# Minibinder design against dynein axonemal light chain 1

The target is dynein axonemal light chain 1.

Target sequence: MALKEALSRWEKKTGEKASEAKEIKLYGQIPPIEKLDPSLSTLTNCEKLSLSTNCIEKMTNFNGLKNLKILSLGRNNIKSFSGLEPIGDTLVELWISYNLIEKLSGVNYLRNLKVLYMSNNLVKDWGKECFSWRLDGESL

Starting binder: MRRRRVTVLYPADAEPPTDGNVVMIYFDEDPNPELPENPDADDPNLPPLPPERYRPVVVEVEV

Computed backbone of the complex, before any changes:
């Protein structure tokens, strides 16, 4: 399903305009959301967005989400942090568990990030992905 | 390029940090972080935050 259709369904169900909403929950859509089309950029007031349990692969069209603080993308088909750069100065929490991420490259663009939840991804060597995974005095 | 010290939550019974499941990364050096409110609490297809014991570990990451 296209994101535009999911947003239309959400507006009908809630009676709210998506462009004015502070919180939008689009988790577990049937059929699942596959592509983040340009309608995502219209969510200029959104502070919390849930897109969990869909079939999203590419993160794009975030350039209009000027107020987004909390983004949930758990249980999708995401392979990297690429595409989140437009929200890097405002995003505080990223919940992205149960995806296909192998590397942490791109996370450094999220300059305001306080919390990252990415359990059950495909990172195989946390010591290699981060420069020092050892706490001072802890060794294996 | 800048390096930051962050706190990661690591399952207490997991193998030490060469591989395995990092639960959560806090971009602060708080040695006893509290779990944030789970934004996925309403999604039945995602498990709740695990109730298991966690070991906080402070590590350096590239910013």
């Amino acid at each position: 399903m296209a994101l535009k259709e999911a947003l239309s369904r959400w507006e009908k169900k809630t009676g709210e305009k998506a462009s004015e909403a502070k919180e939008i929950k689009l988790y577990g859509q049937i059929p699942p959301i596959e592509k983040l089309d340009p309608s995502l950029s219209t969510l200029t007031n959104c502070e919390k967005l849930s897109l969990s349990t869909n079939c999203i692969e590419k993160m794009t069209n975030f350039n209009g989400l000027k107020n987004l603080k909390i983004l949930s993308l758990g249980r999708n088909n995401i392979k990297s942090f690429s595409g989140l750069e437009p929200i890097g100065d405002t995003l505080v929490e990223l919940w992205i568990s149960y995806n296909l991420i192998e590397k942490l490259s791109g996370v450094n663009y999220l300059r305001n990030l306080k919390v990252l939840y990415m359990s059950n991804n495909l990172v195989k060597d946390w010591g290699k992905e981060c420069f020092s995974w050892r706490l001072d005095g802890e060794s294996l | 390029m800048r390096r930051r010290r962050v706190t990661v939550l690591y399952p207490a019974d997991a193998e030490p940090p060469t591989d395995g499941n990092v639960v959560m990364i806090y971009f602060d050096e708080d040695p006893n972080p509290e779990l944030p409110e789970n934004p996925d609490a309403d999604d039945p297809n995602l498990p709740p935050l695990p109730p298991e014991r966690y070991r906080p570990v402070v590590v350096e990451v590239e910013v």

Nothing here was measured in a lab: structures and outcomes alike are computed predictions.

## The loop beside target Trp126 and the third strand

The binder mutant Asp13→Gly + Pro16→Gly + Asp19→Pro is favored by the calculation and becomes the parent. Positions 13 and 16 stay off the target. Asp19 only grazes target Trp126, whereas Pro19 rests against target Asp125 and Trp126 and hydrogen-bonds to the latter through its backbone. Binder Val23 also gains backbone hydrogen bonds with target Met118 and Ser119. Proline plausibly stiffens the loop and removes a charge beside an aspartate, though the glycines may contribute too.

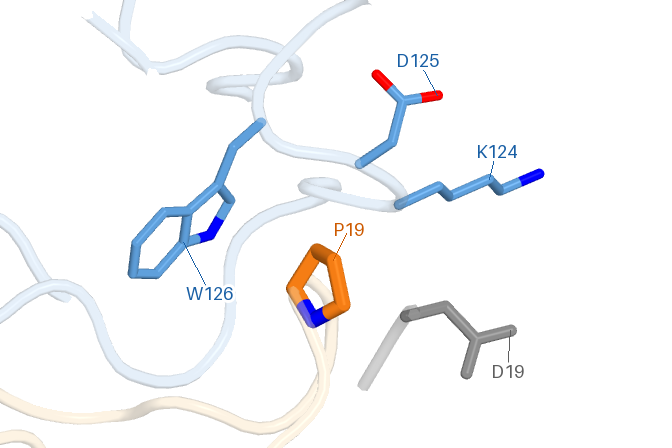
Asp19→Pro near target Lys124, Asp125 and Trp126, with the old side chain gray, the new one orange and target residues blue. Only one of the repeated predictions is pictured each time, with dashes for its possible hydrogen bonds; the description keeps to bonds found in a majority of the models.

Glu37→Pro + Val57→Ser + Val58→Ile makes predicted binding much weaker, so the parent stays. Loop position 37 skims target Glu93 and Trp95 either way, and the third-strand positions make no lasting contact. Binder Asn45 loses a hydrogen bond to target Arg75 while Asp40 gains one to target Ser52, which hardly explains so large a drop.

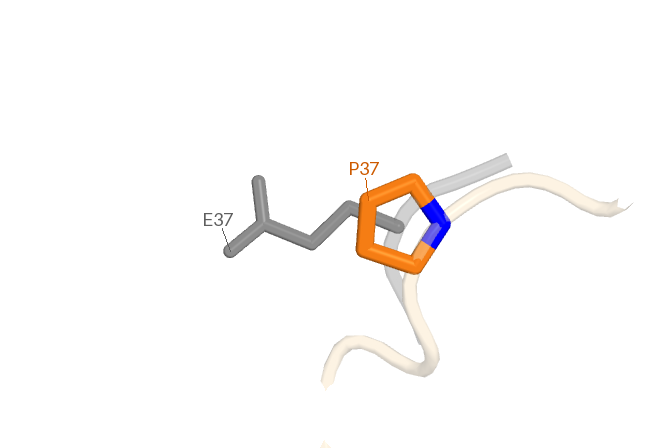
Glu37→Pro, with no target residue near enough to draw.

## The second strand and its exit

The calculation strongly disfavors Phe27→Ile + Leu46→Phe + Val63→Ile. Binder Phe27, just past the second strand, lies against target Leu113, Lys114 and Leu116. Isoleucine keeps the backbone bond to target Lys114 but no longer reaches Leu116. Phe46 leaves target Gly74 and Tyr98 for Arg75, and Ile63 picks up target Phe131. The lost nonpolar packing may outweigh that gain.

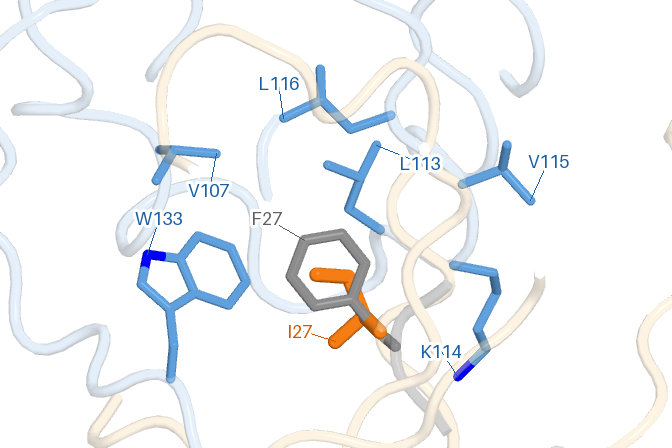
Phe27→Ile among target Leu113, Lys114, Val115 and Leu116.

Predicted binding is weaker for Tyr26→Phe + Glu37→Pro + Val58→Ile. Either ring at position 26 covers target Val115, while Pro37 loses a faint contact with target Glu93. Elsewhere the binder gains packing on target Trp133 but gives up some on Leu116, Tyr98 and Tyr117. Both mutants carrying Pro37 and Ile58 fall behind, which casts suspicion on that pair without separating them.

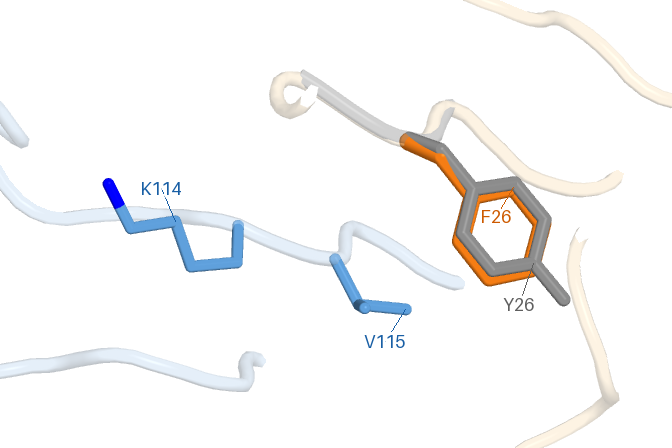
Tyr26→Phe beside target Lys114 and Val115.

Phe27→Trp + Asp42→Tyr + Asp43→Leu is heavily disfavored, and the model cannot place this binder reliably. In the parent, Asp42 forms a salt bridge with target Lys25, and Asp43 hydrogen-bonds to target Ser52 and Thr53. Tyrosine cannot supply that charge, nor leucine those bonds, and tryptophan may crowd the Phe27 site. Without a dependable structure, these remain guesses.

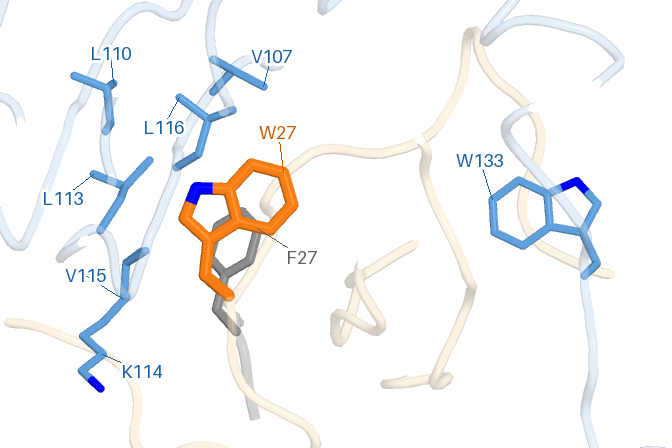
Phe27→Trp with target Leu113, Lys114, Leu116 and Trp133.

With Gly16→Glu + Pro19→Asp + Phe27→Leu, predicted binding is far weaker and the binder shifts position. Glu16 stays clear of the target, Asp19 only brushes target Val123 and Trp126, and Leu27 misses target Leu116. Binder Val23 loses its backbone bonds to target Met118 and Ser119. These arrived with Pro19 and leave with it, suggesting that this loop helps align the strand.

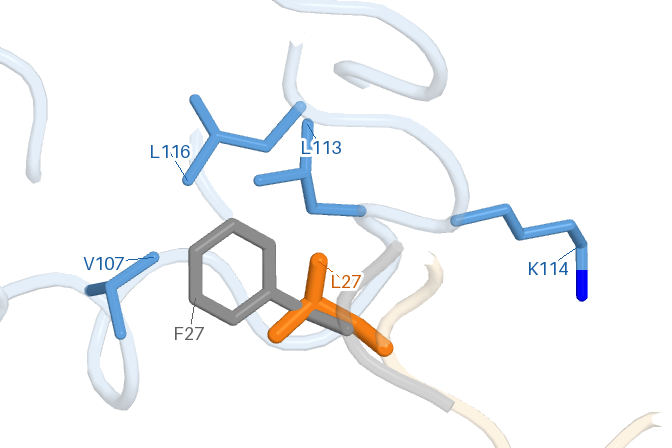
Phe27→Leu near target Leu113, Lys114 and Leu116, with the old binder laid onto the new pose.

Tyr26→Phe + Asn38→Asp + Pro50→Arg gives stronger predicted binding and is carried forward as the new parent. Phe26 still covers target Val115, Asp38 lies on target Trp95 as the asparagine did, and position 50 stays off the target. Binder Arg5 regains a salt bridge with target Asp136 seen in the starting design, but the contacts do not show which mutation helps. Phe26 has now appeared with opposite outcomes, so its companions evidently matter.

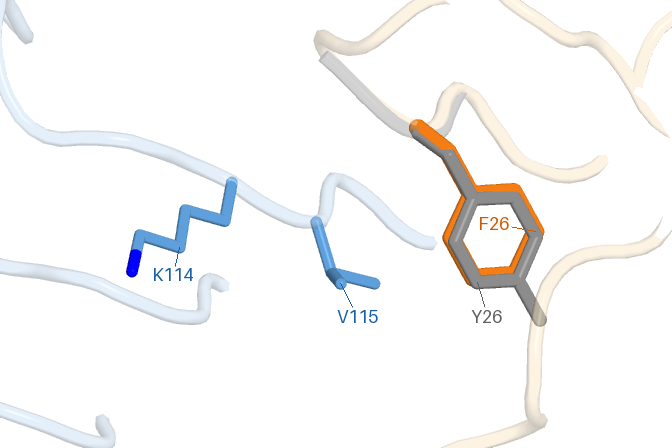
Tyr26→Phe next to target Lys114 and Val115.

## The long loop

Asp40→Phe + Asp43→Asn + Glu62→Leu is strongly disfavored by the calculation. Phe40 trades a hydrogen bond to target Ser72 for broad contact with a largely polar patch, including target Glu23, Lys25, Lys48 and Ser50. Asn43 keeps the aspartate's contacts without its charge, and Leu62 keeps the backbone bond to target Ser132. Binder Arg5 loses its salt bridge. Covering charged groups with a phenyl ring may cost more than the added packing returns.

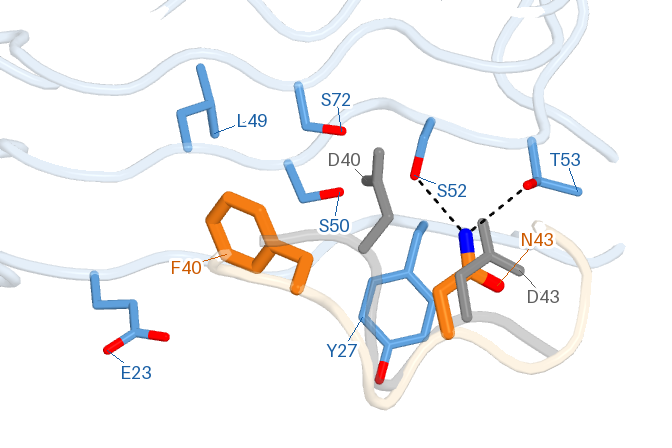
Asp40→Phe and Asp43→Asn near target Glu23, Tyr27, Ser50, Ser52, Thr53 and Ser72.

Predicted binding is also much weaker for Asp43→Pro + Pro47→Lys + Glu62→Gln. All three positions lose their target partners: Tyr27, Ser52 and Thr53 for position 43, Tyr98 for position 47, and Ser132 for position 62. Binder Asp42 lets go of target Tyr27 too. Proline's side chain cannot hydrogen-bond, and its rigid backbone may reshape the loop.

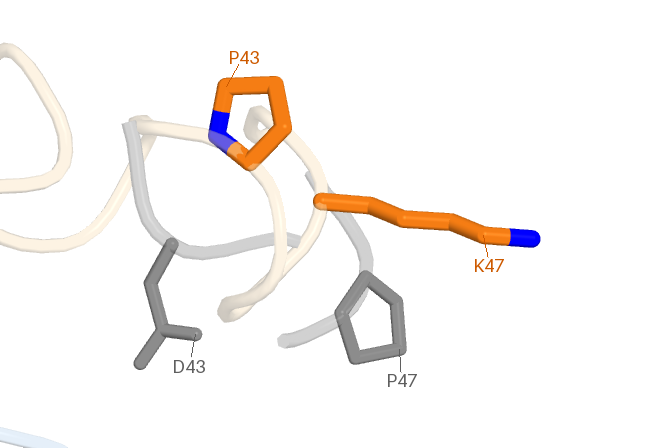
Asp43→Pro and Pro47→Lys, with the old binder laid onto the new pose and no target residue near enough to draw.

The calculation disfavors Thr18→Gly + Met24→Val + Leu46→Ala by a wide margin. Binder Met24 spans target Trp95, Val115 and Tyr117, but the shorter valine reaches only Tyr117. Ala46 loses target Gly74 and Tyr98. Position 18 remains peripheral, though neighboring Pro19 comes away from target Trp126. Shortening these nonpolar side chains probably leaves gaps in the interface.

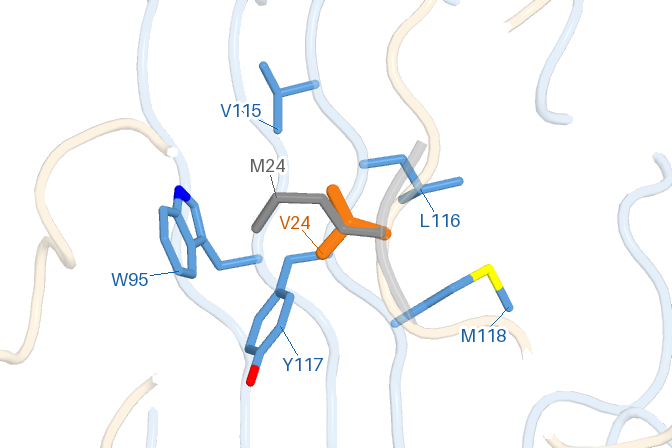
Met24→Val near target Trp95, Val115 and Tyr117.

## The Trp126 and Trp133 surface

Pro19→Ser + Glu29→Trp + Asp40→Gln weakens predicted binding. Ser19 still touches target Asp125 and Trp126 and bonds to the backbone of target Lys124, but lacks proline's backbone bond to Trp126 and its packing on Trp133. Gln40 swaps the hydrogen bond to target Ser72 for one to Gly74, and Trp29 finds no partner. The Arg5 salt bridge also goes, and the replacement bonds apparently do not compensate.

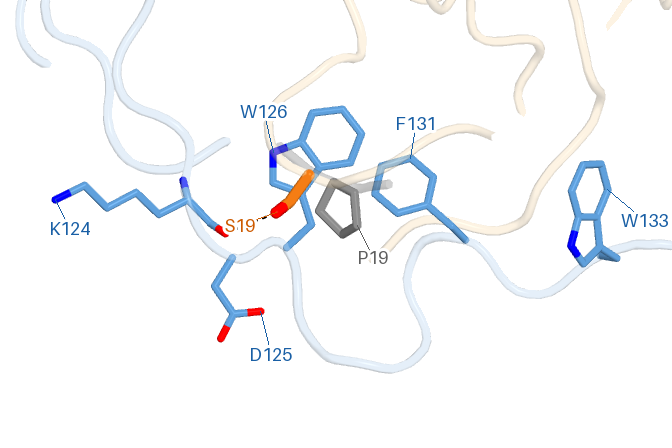
Pro19→Ser near target Lys124, Asp125, Trp126 and Trp133.

Pro17→Leu + Thr18→Trp + Asp38→Trp is disfavored. Position 17 moves from target Trp133 to Trp126, Trp18 makes only glancing contact, and Trp38 lies on target Trp95 as the aspartate did. Binder Pro19 loses its backbone bond to target Trp126, and Arg5 its salt bridge. The added bulk seems to rearrange the loop without improving its fit.

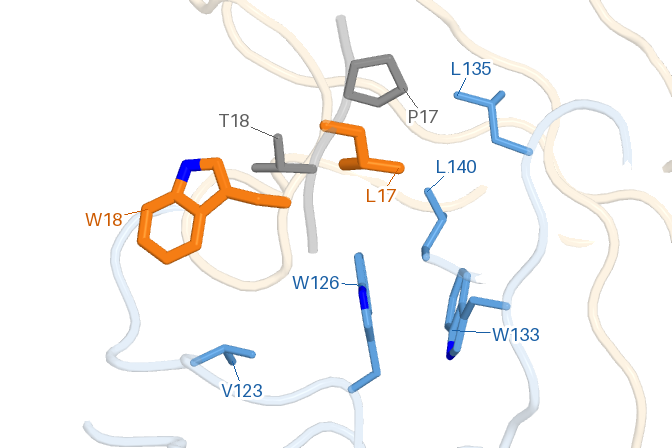
Pro17→Leu and Thr18→Trp near target Val123, Trp126 and Trp133.

For Pro17→Phe + Val23→Phe + Phe26→Asp, predicted binding is far weaker and the binder sits differently. Phe17 likewise leaves target Trp133 for Trp126. Phe23 lies on target Trp95 and Tyr117, without valine's backbone bonds to target Met118 and Ser119. Asp26 abandons target Val115 and takes up a backbone bond to target Lys114, previously the partner of binder Phe27. This suggests that the strand has slipped out of register.

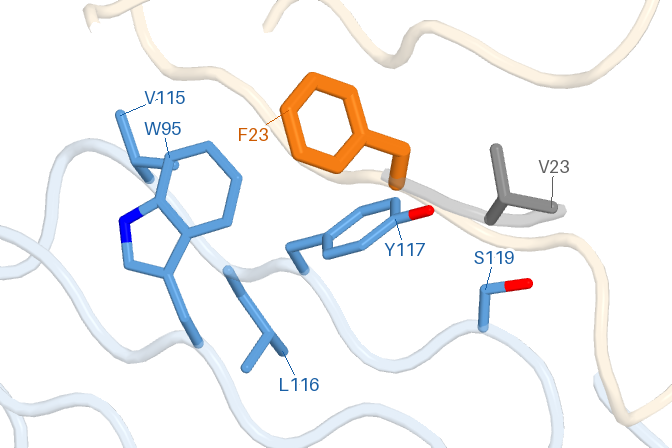
Val23→Phe near target Trp95, Tyr117 and Ser119.

## The strand pairing and its flanks

Val8→Ala + Phe27→Tyr + Tyr54→Glu is strongly disfavored. Tyr27 keeps the parent's contacts with target Leu113 and Lys114, while positions 8 and 54 lose only light touches. Binder Val22 and Ile25 come off target Met118. A hydroxyl may be unwelcome at position 27, or the other mutations may unsettle the fold, but the contacts do not decide this.

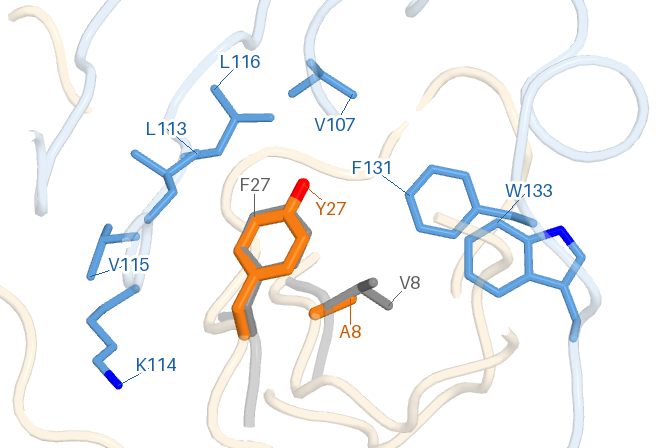
Phe27→Tyr and Val8→Ala with target Leu113, Lys114, Leu116, Phe131 and Trp133.

Much weaker predicted binding follows Arg5→Asn + Phe27→Ala + Pro36→Thr. Asn5 cannot form the salt bridge with target Asp136. Ala27 retains its backbone bond but loses target Leu113. Binder Pro36 sits against target Glu93, Trp95 and Val115, whereas threonine merely skims Glu93. Each mutation removes something, so none can be singled out.

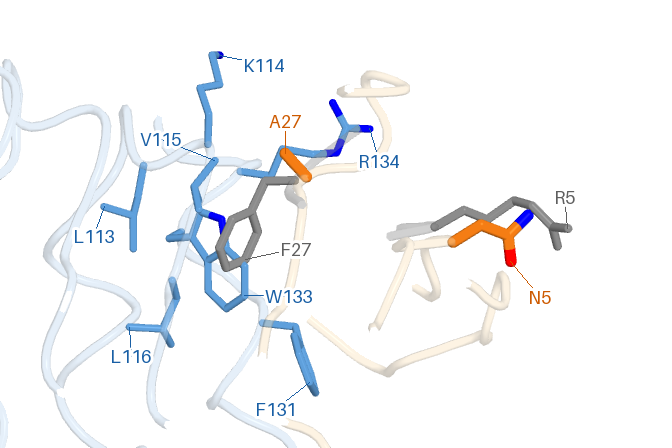
Phe27→Ala and Arg5→Asn with target Leu113, Lys114, Phe131 and Arg134.

The calculation strongly disfavors Ile25→Leu + Pro36→Gln + Leu46→Val. Leu25 keeps target Leu116 and Met118 but exchanges Trp126 for Trp133, and binder Pro19 and Val61 also lose contacts with that Trp126. Gln36 loses target Glu93, and Val46 loses target Gly74 and Tyr98. Even swaps among similar nonpolar side chains alter the packing, suggesting that shape matters here.

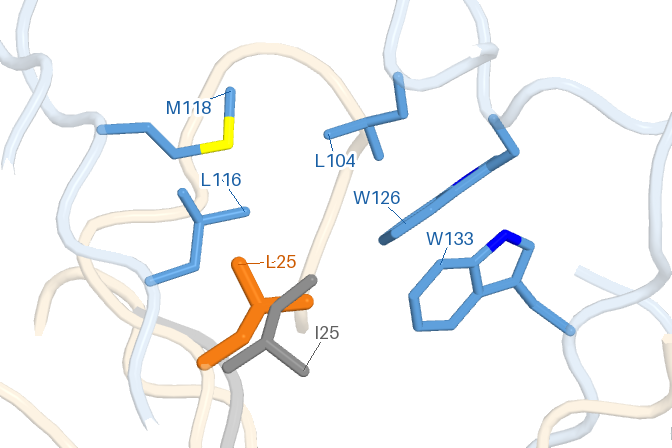
Ile25→Leu among target Leu116, Met118, Trp126 and Trp133.

## What the target wants

The best design is the standing parent, carrying Asp13→Gly + Pro16→Gly + Asp19→Pro + Tyr26→Phe + Asn38→Asp + Pro50→Arg. Its predicted binding is much stronger than the starting binder's, and its interface is modelled with confidence.

Final binder: MRRRRVTVLYPAGAEGPTPGNVVMIFFDEDPNPELPEDPDADDPNLPPLRPERYRPVVVEVEV

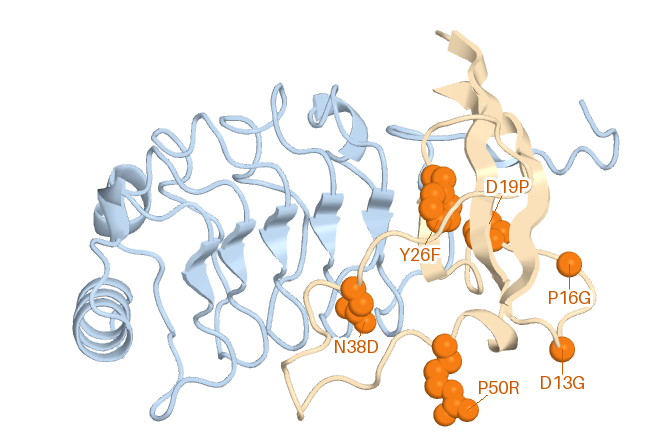
The final complex, with the target pale blue, the binder pale orange and side chains that differ from the start as orange spheres.

Because mutations came in groups, each preference is an inference. The predictions favor a binder strand paired with the target's backbone from Lys114 to Ser119. It should carry compact Val23, long nonpolar Met24, branched Ile25, an aromatic ring at 26 over target Val115, and Phe27 against target Leu113. Every mutant replacing Phe27, whether with something smaller, larger or more polar, is strongly disfavored.

On one flank, the predictions favor binder Pro17 and Pro19 against target Trp133 and Trp126, with Arg5 near target Asp136. On the other, they favor binder Pro36 on target Trp95, and Leu46 and Pro47 on target Tyr98. Binder Asp40, Asp42 and Asp43 suit the polar patch of target Ser72, Lys25, Ser52 and Thr53.

The calculations argue against bulky hydrophobes on that polar patch, shortened side chains at binder positions 24 and 46, and changes that loosen the strand pairing.